# Mutating a helical minibinder against hydroxymethylpyrimidine kinase

The binder covers a patch of β-strands on hydroxymethylpyrimidine kinase from Hymenobacter, along with an adjoining loop and the edges of nearby helices. Small and nonpolar side chains make up much of the patch, with glutamates and arginines among their neighbors. The 64-residue binder lays two helices across it.

Target sequence: MRPYVLTIAGFDPSAGAGVLADVKTLEASSVYGLAVCTALTVQTDAVFERVRWVPLADVQDQIRPLLARFEVGFVKEVGLIEGLLLLLELLQWLRAQNPHIQVIWDPVLQATAGYKFHPQPDPQLLQATCQELALIAPNRPEALRLCPAATTEAAAETLAAQCPVLLKGGHAAGALATDVLLAAGQRHAFGAPRLPHGAKHGSGCVLSAAVLARLALGDDLPAACRAGKAYTTRFLASNDTLLGYHSRI

Starting binder: MTEEEKKKLREEFFEEIPKQYKELLEYAAWVLEGNPSEETIQEVAELFAEFAEYVKMRAKEAWG

A model of the two together, with the target as the first chain:
Amino acid sequence: MRPYVLTIAGFDPSAGAGVLADVKTLEASSVYGLAVCTALTVQTDAVFERVRWVPLADVQDQIRPLLARFEVGFVKEVGLIEGLLLLLELLQWLRAQNPHIQVIWDPVLQATAGYKFHPQPDPQLLQATCQELALIAPNRPEALRLCPAATTEAAAETLAAQCPVLLKGGHAAGALATDVLLAAGQRHAFGAPRLPHGAKHGSGCVLSAAVLARLALGDDLPAACRAGKAYTTRFLASNDTLLGYHSRI
Amino acid sequence: MTEEEKKKLREEFFEEIPKQYKELLEYAAWVLEGNPSEETIQEVAELFAEFAEYVKMRAKEAWG
């Protein structure tokens, strides 16, 4: 019997990221992925041009019948760091629908603006958001955006004081590509061999969706992250292009 | 490969490898400070082994 999980993300026409990548990952991981679209994008695997956002009320309208029809205990939300107020409103609404829902947040820097430097989000708003989450899965630039610090490690520690953090190292320069889970006072490392084609479009989405799937199958957080990293490593090794292949586990 | 190309690879090696190793050491220390499981200790050891292979590859390109 496959559990139902929900991904709330944008629509990427290349299917390399967003709801399509998440559903492919979830299906390959033997869970049934339900999807709700937050945005229509104009993009490929190599170029991002623009986005048209779906209003929060319409997002909620899409979610409501799914929660009424299916037992959903695990949700992945892909949301902009710059959109914390809307994210918090959505998260609080989800908890009101079912207080047992566990949400992982895959934070995203705004790609359409092309900007890299944005003020730190309101710390009180971030803290409130973290209280609604089972996991935050930032890459290294996203961690620094959420909690500016001298190092990404320090940023991750600051976040981890508020909820579990999976720090994704896929964007790190150099020879290292290691993810670290900070949870319950521990740091769990998930290493991967260096890959000839180490970058693929949507690899962060793939990782967080694979983690979601394992949580829904009953793994604890460290085991889910380890299995999700293994899945993502196979995805990264699957071909020589920016659009990786999904293989069932 | 020309001598000029090899010289460039050697310059890059000396500029990049020590910095990358320092980052690996600092990263490993940070991970191990966090009350690691046996699996995490093994993962850190694998990172050092992989870095050694990477250094070997870079050195062969520049001098071999």

The structures and binding effects are computed rather than measured, and may be mistaken. Each variant is compared with the reference, the best design up to that point. Below, residues numbered above 100 belong to the target and the rest to the binder.

## L24M

Swap in L24M and the design ends up a weaker predicted binder. L24, in the first helix, rests against the target's L176, while the methionine variant cannot be placed reliably. A branched leucine may fit there better than a longer, more flexible chain, and it stays.

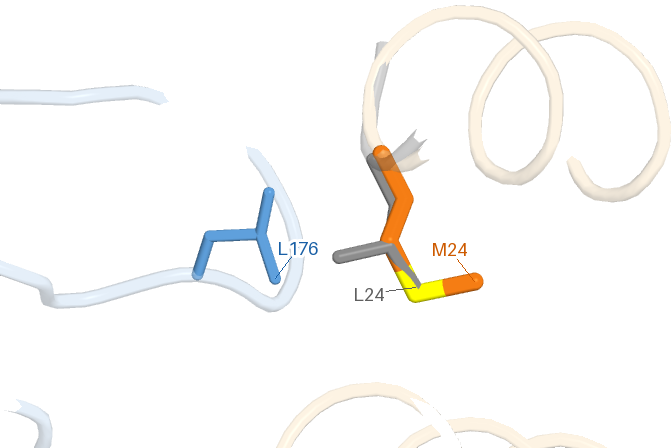
L24M overlaid on the reference pose, with the old side chain gray, the new one orange and target L176 blue. Here and below, any dashes link polar atoms that lie close in one sampled model; the text counts only contacts that most of the models share.

## E43D

The predicted outcome of E43D for engagement of the target is a loss. E43, in the second helix, lies against A189 and hydrogen-bonds to the G191 backbone. Aspartate gives no dependable binding mode, perhaps because it holds the same charge on too short a chain. Glutamate remains.

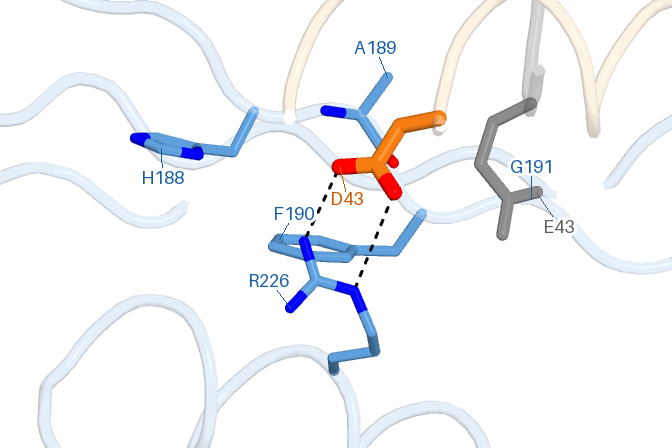
E43D beside target H188 through G191 and R226.

## T40I

Here we examine T40I, which is predicted to enhance binding. T40, in the second helix, touches H188 and A189 and hydrogen-bonds to the A189 backbone. Isoleucine gives up that bond and lies along Q186, R187 and H188.

The neighbors adjust: V31 meets R187, and E43 trades its packing against A189 for packing and a hydrogen bond with H188. G34 loses its backbone bond to R187, and E39 its packing against R226. The added nonpolar surface and new contacts plausibly outweigh those losses. This variant becomes the reference.

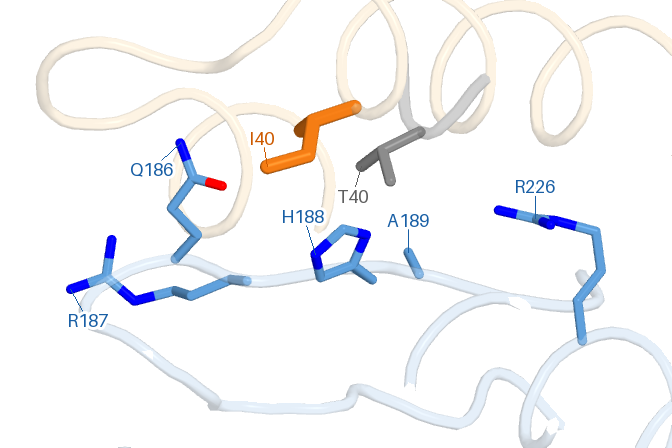
T40I with target Q186 through A189 and R226.

## E43D

So, E43D on the new reference: the variant is again expected to bind more weakly. E43 now has a salt bridge to R226 as well as its H188 contacts, and shortening it leaves the binder's placement uncertain. Reach seems to matter in both settings, so E43 is kept.

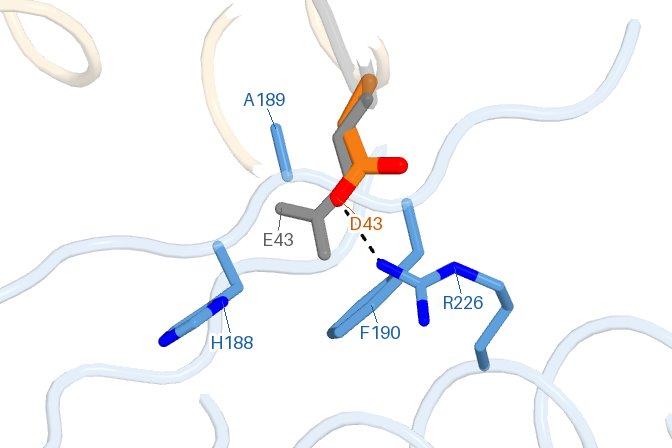
E43D near target H188, A189, F190 and R226.

## W30R

Swap in W30R and the modelled binding ends up far weaker. In the first helix, W30 nestles among E153, E157, V180, L182 and R187, with a hydrogen bond to E157 and a backbone hydrogen bond to R187. Arginine yields no convincing complex. Its charge might suit the glutamates, but it probably cannot replace the broad indole ring against valine and leucine. Tryptophan stays.

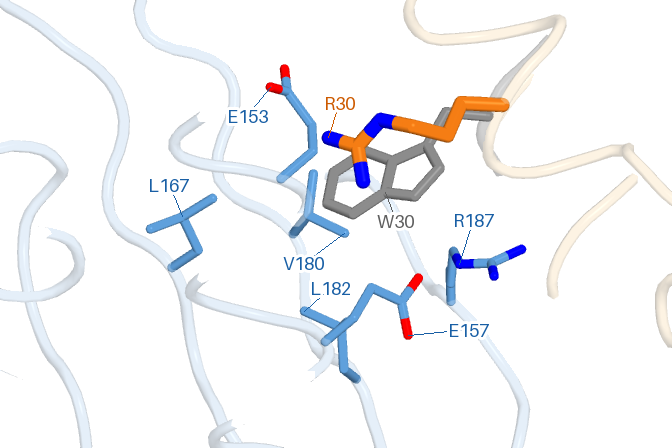
W30R overlaid on the reference pose among target E153, E157, V180, L182 and R187.

## E50L

The computed outcome of E50L is a large improvement in engagement. E50, in the second helix, only grazes G191, A192 and P193. Leucine settles against these and L176, while L47 gains contact with L176 and Y27 with E153.

This part of the target offers nonpolar side chains and backbone. A carboxylate is costly to strip of water without a compensating partner, so leucine is likely much easier to bury here. E50L joins T40I in the reference.

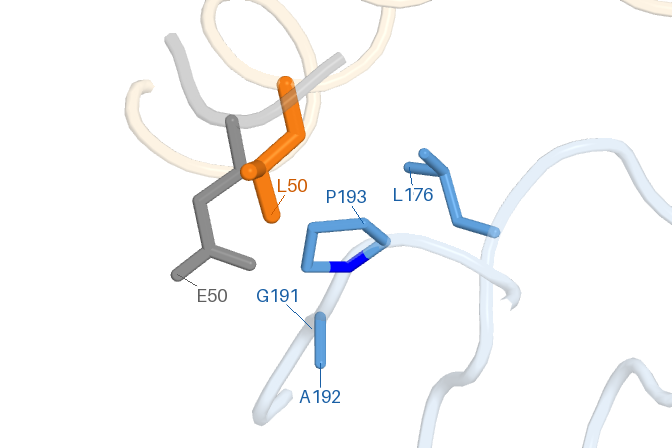
E50L facing target L176, G191, A192 and P193.

## E43F

Here the mutation is E43F, and predicted binding is greatly diminished. In this reference, E43 hydrogen-bonds to H188 and the A189 backbone and pairs with R226. Phenylalanine can make none of those bonds, and the variant has no well-defined position. Taken with aspartate, this suggests the site needs both polarity and length. E43 is retained.

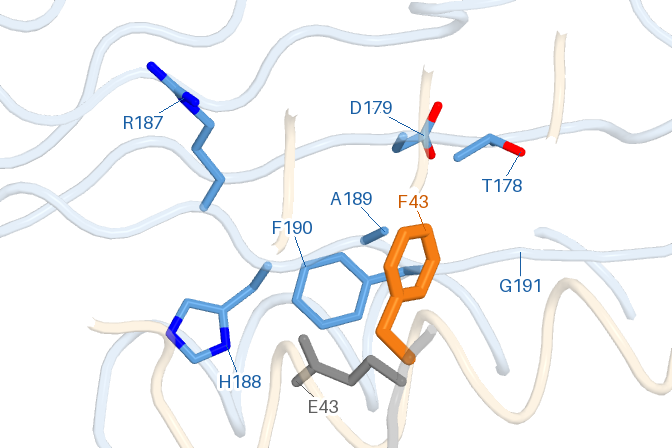
E43F overlaid on the reference pose near target T178, D179 and R187 through G191.

## Y27L

So, Y27L versus the reference: the variant is predicted to bind more tightly. Y27, in the first helix, contacts E153, H171, T178 and V180, whereas leucine keeps only H171 and T178. The contacts alone do not explain the gain, though a smaller side chain may sit more comfortably here. Y27L is carried forward.

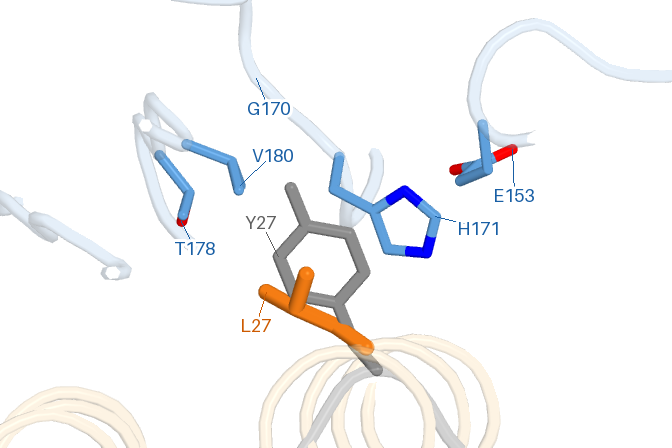
Y27L among target E153, G170, H171, T178 and V180.

## L47F

Put in L47F and the design ends up a much weaker binder in the prediction. L47, in the second helix, only brushes L176, T178, A189 and G191. Phenylalanine presses against all of them plus F190, but L50 loses its contact with A192. The ring may act as a wedge, gaining contacts at the expense of the surrounding fit. Leucine stays.

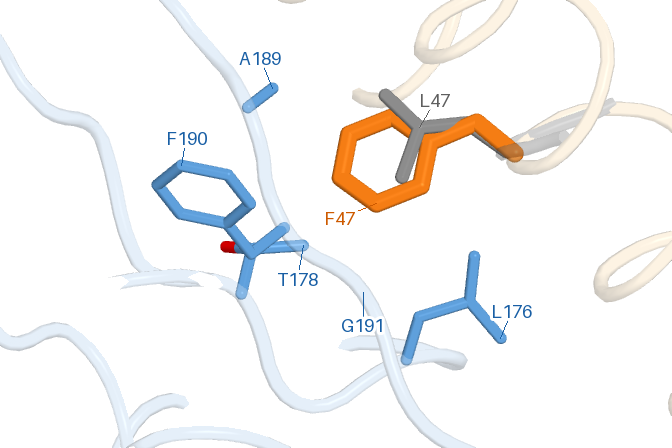
L47F opposite target L176, T178 and A189 through G191.

## E23K

The predicted outcome of E23K is essentially no change. E23, in the first helix, hydrogen-bonds to the backbone of A173 in the target loop. Lysine merely skims H171 and A173, but Q20 picks up contact with G174 and a hydrogen bond to the A175 backbone, which may compensate. The reference keeps E23.

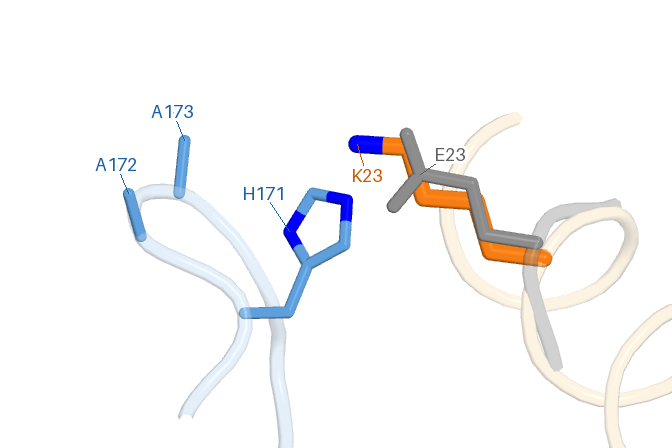
E23K beside target H171, A172 and A173.

## A29D

Here we look at A29D, which leaves computed binding about the same. Neither alanine nor aspartate makes a lasting target contact from this first-helix position, so the new charge presumably stays in water. The mutation is not adopted.

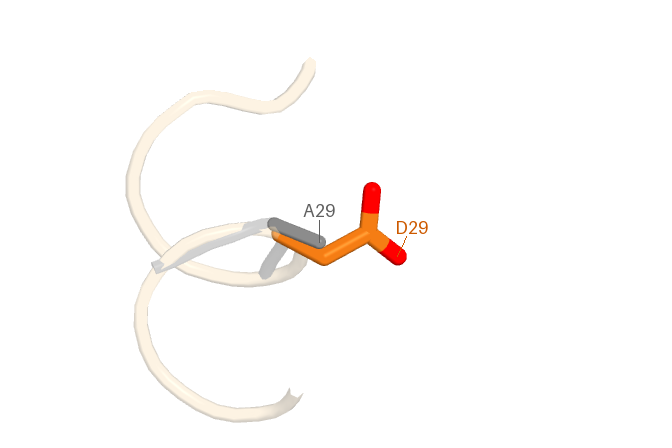
A29D, with no target residue close enough to draw.

## V31D

So, V31D against the reference: the variant is expected to bind far more weakly. V31, late in the first helix, sits against R187 and A189, and with aspartate no reliable arrangement emerges. Despite the nearby arginine, the likely problem is a charge forced into a spot suited to nonpolar packing. Valine remains.

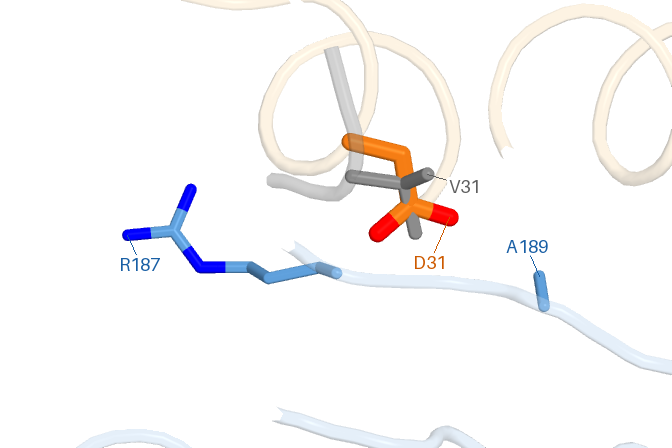
V31D overlaid on the reference pose by target R187 and A189.

## E23H

Swap in E23H and predicted binding ends up far weaker. Where glutamate bonds to the A173 backbone, histidine leaves the complex poorly defined. Losing that bond cannot be the whole reason, since lysine loses it too. The ring may fit awkwardly against the loop, but the contacts do not settle this. E23 stays.

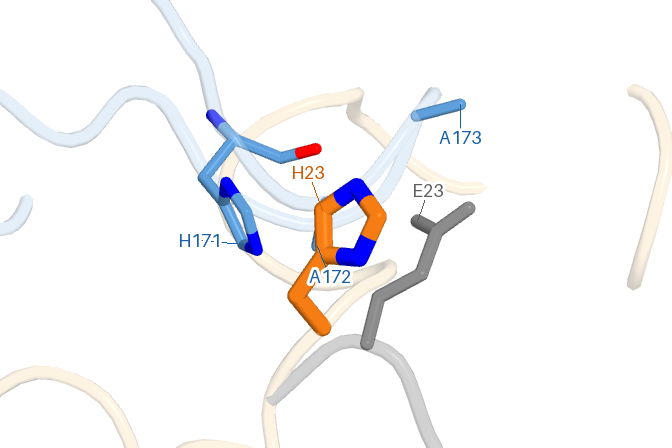
E23H overlaid on the reference pose beside target H171, A172 and A173.

## L47S

For modelled engagement, the outcome of L47S is a loss. Serine keeps leucine's light contact with L176 and A189 but not with T178 or G191, and W30 no longer packs against E157. With phenylalanine apparently too bulky and serine perhaps too small or polar, a medium nonpolar side chain seems to suit this gap. L47 is kept.

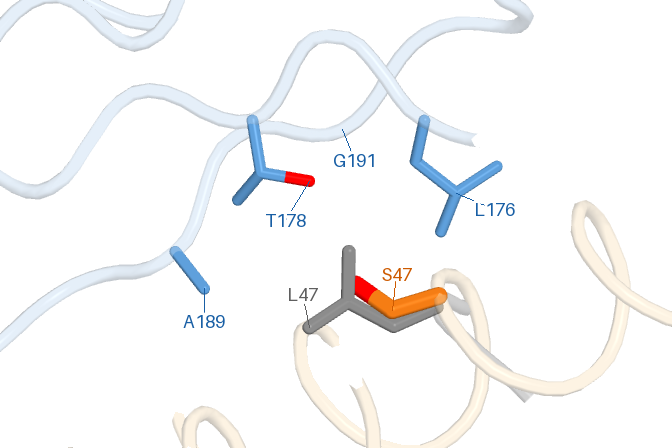
L47S opposite target L176, T178, A189 and G191.

## Y54V

Here we take Y54V, and predicted binding is largely unaffected. Y54, in the second helix, hydrogen-bonds to the G174 backbone and leans on A175. Valine only grazes A175 and L176, and V31 loses contact with A189. The tyrosine's loop contacts seem to add little on balance. The reference is unchanged.

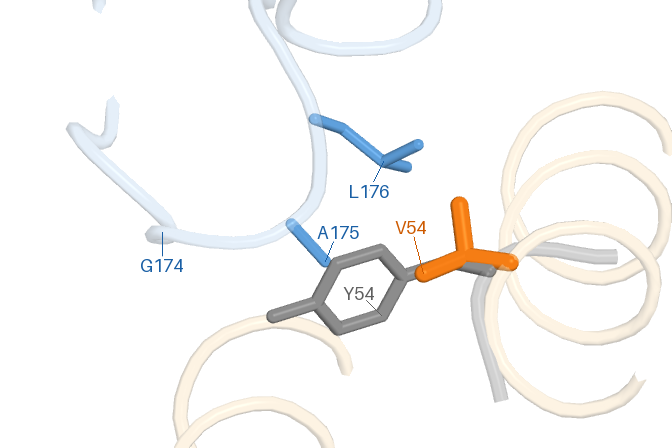
Y54V near target G174, A175 and L176.

## L27I

So, L27I versus the reference: they are predicted to bind about equally. Isoleucine keeps H171 and loses T178, while L47 now packs against T178, W30 against L167 and V31 against V180. The packing appears to be redistributed without net gain, and L27 stays.

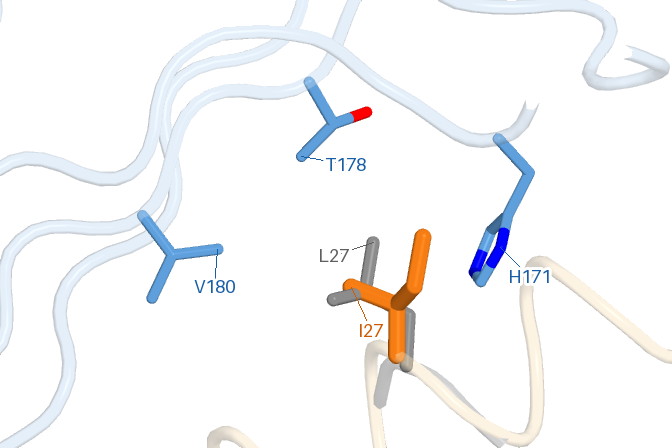
L27I with target H171, T178 and V180.

## The resulting design and what the target favors

The best design carries Y27L, T40I and E50L. It is predicted to bind far better than the starting binder, and its interface is modelled with confidence.

Final binder: MTEEEKKKLREEFFEEIPKQYKELLELAAWVLEGNPSEEIIQEVAELFALFAEYVKMRAKEAWG

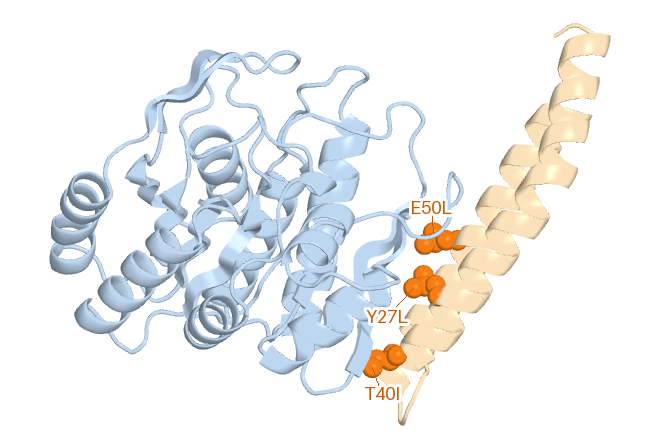
The final complex, with the target pale blue, the binder pale orange and the side chains changed by Y27L, T40I and E50L as orange spheres.

The predictions favor medium-sized aliphatic side chains over the target's strands. L50 against L176 and G191 through P193 brings the largest gain, supported by I40 along Q186 through H188, leucine or isoleucine at 27, and the original V31 and L47. Leucine is also preferred to methionine at 24. Alongside these, the predictions favor tryptophan at 30, spanning E157, V180 and L182, and a full-length glutamate at 43 that reaches H188 and R226.

Binder position 29 tolerates aspartate, 54 valine, and 23 lysine, though not histidine. The changes to avoid, by these predictions, are a charge in place of packing at 30, 31 or 50, a shorter acid or an aromatic ring at 43, and a bulky ring or small polar side chain at 47.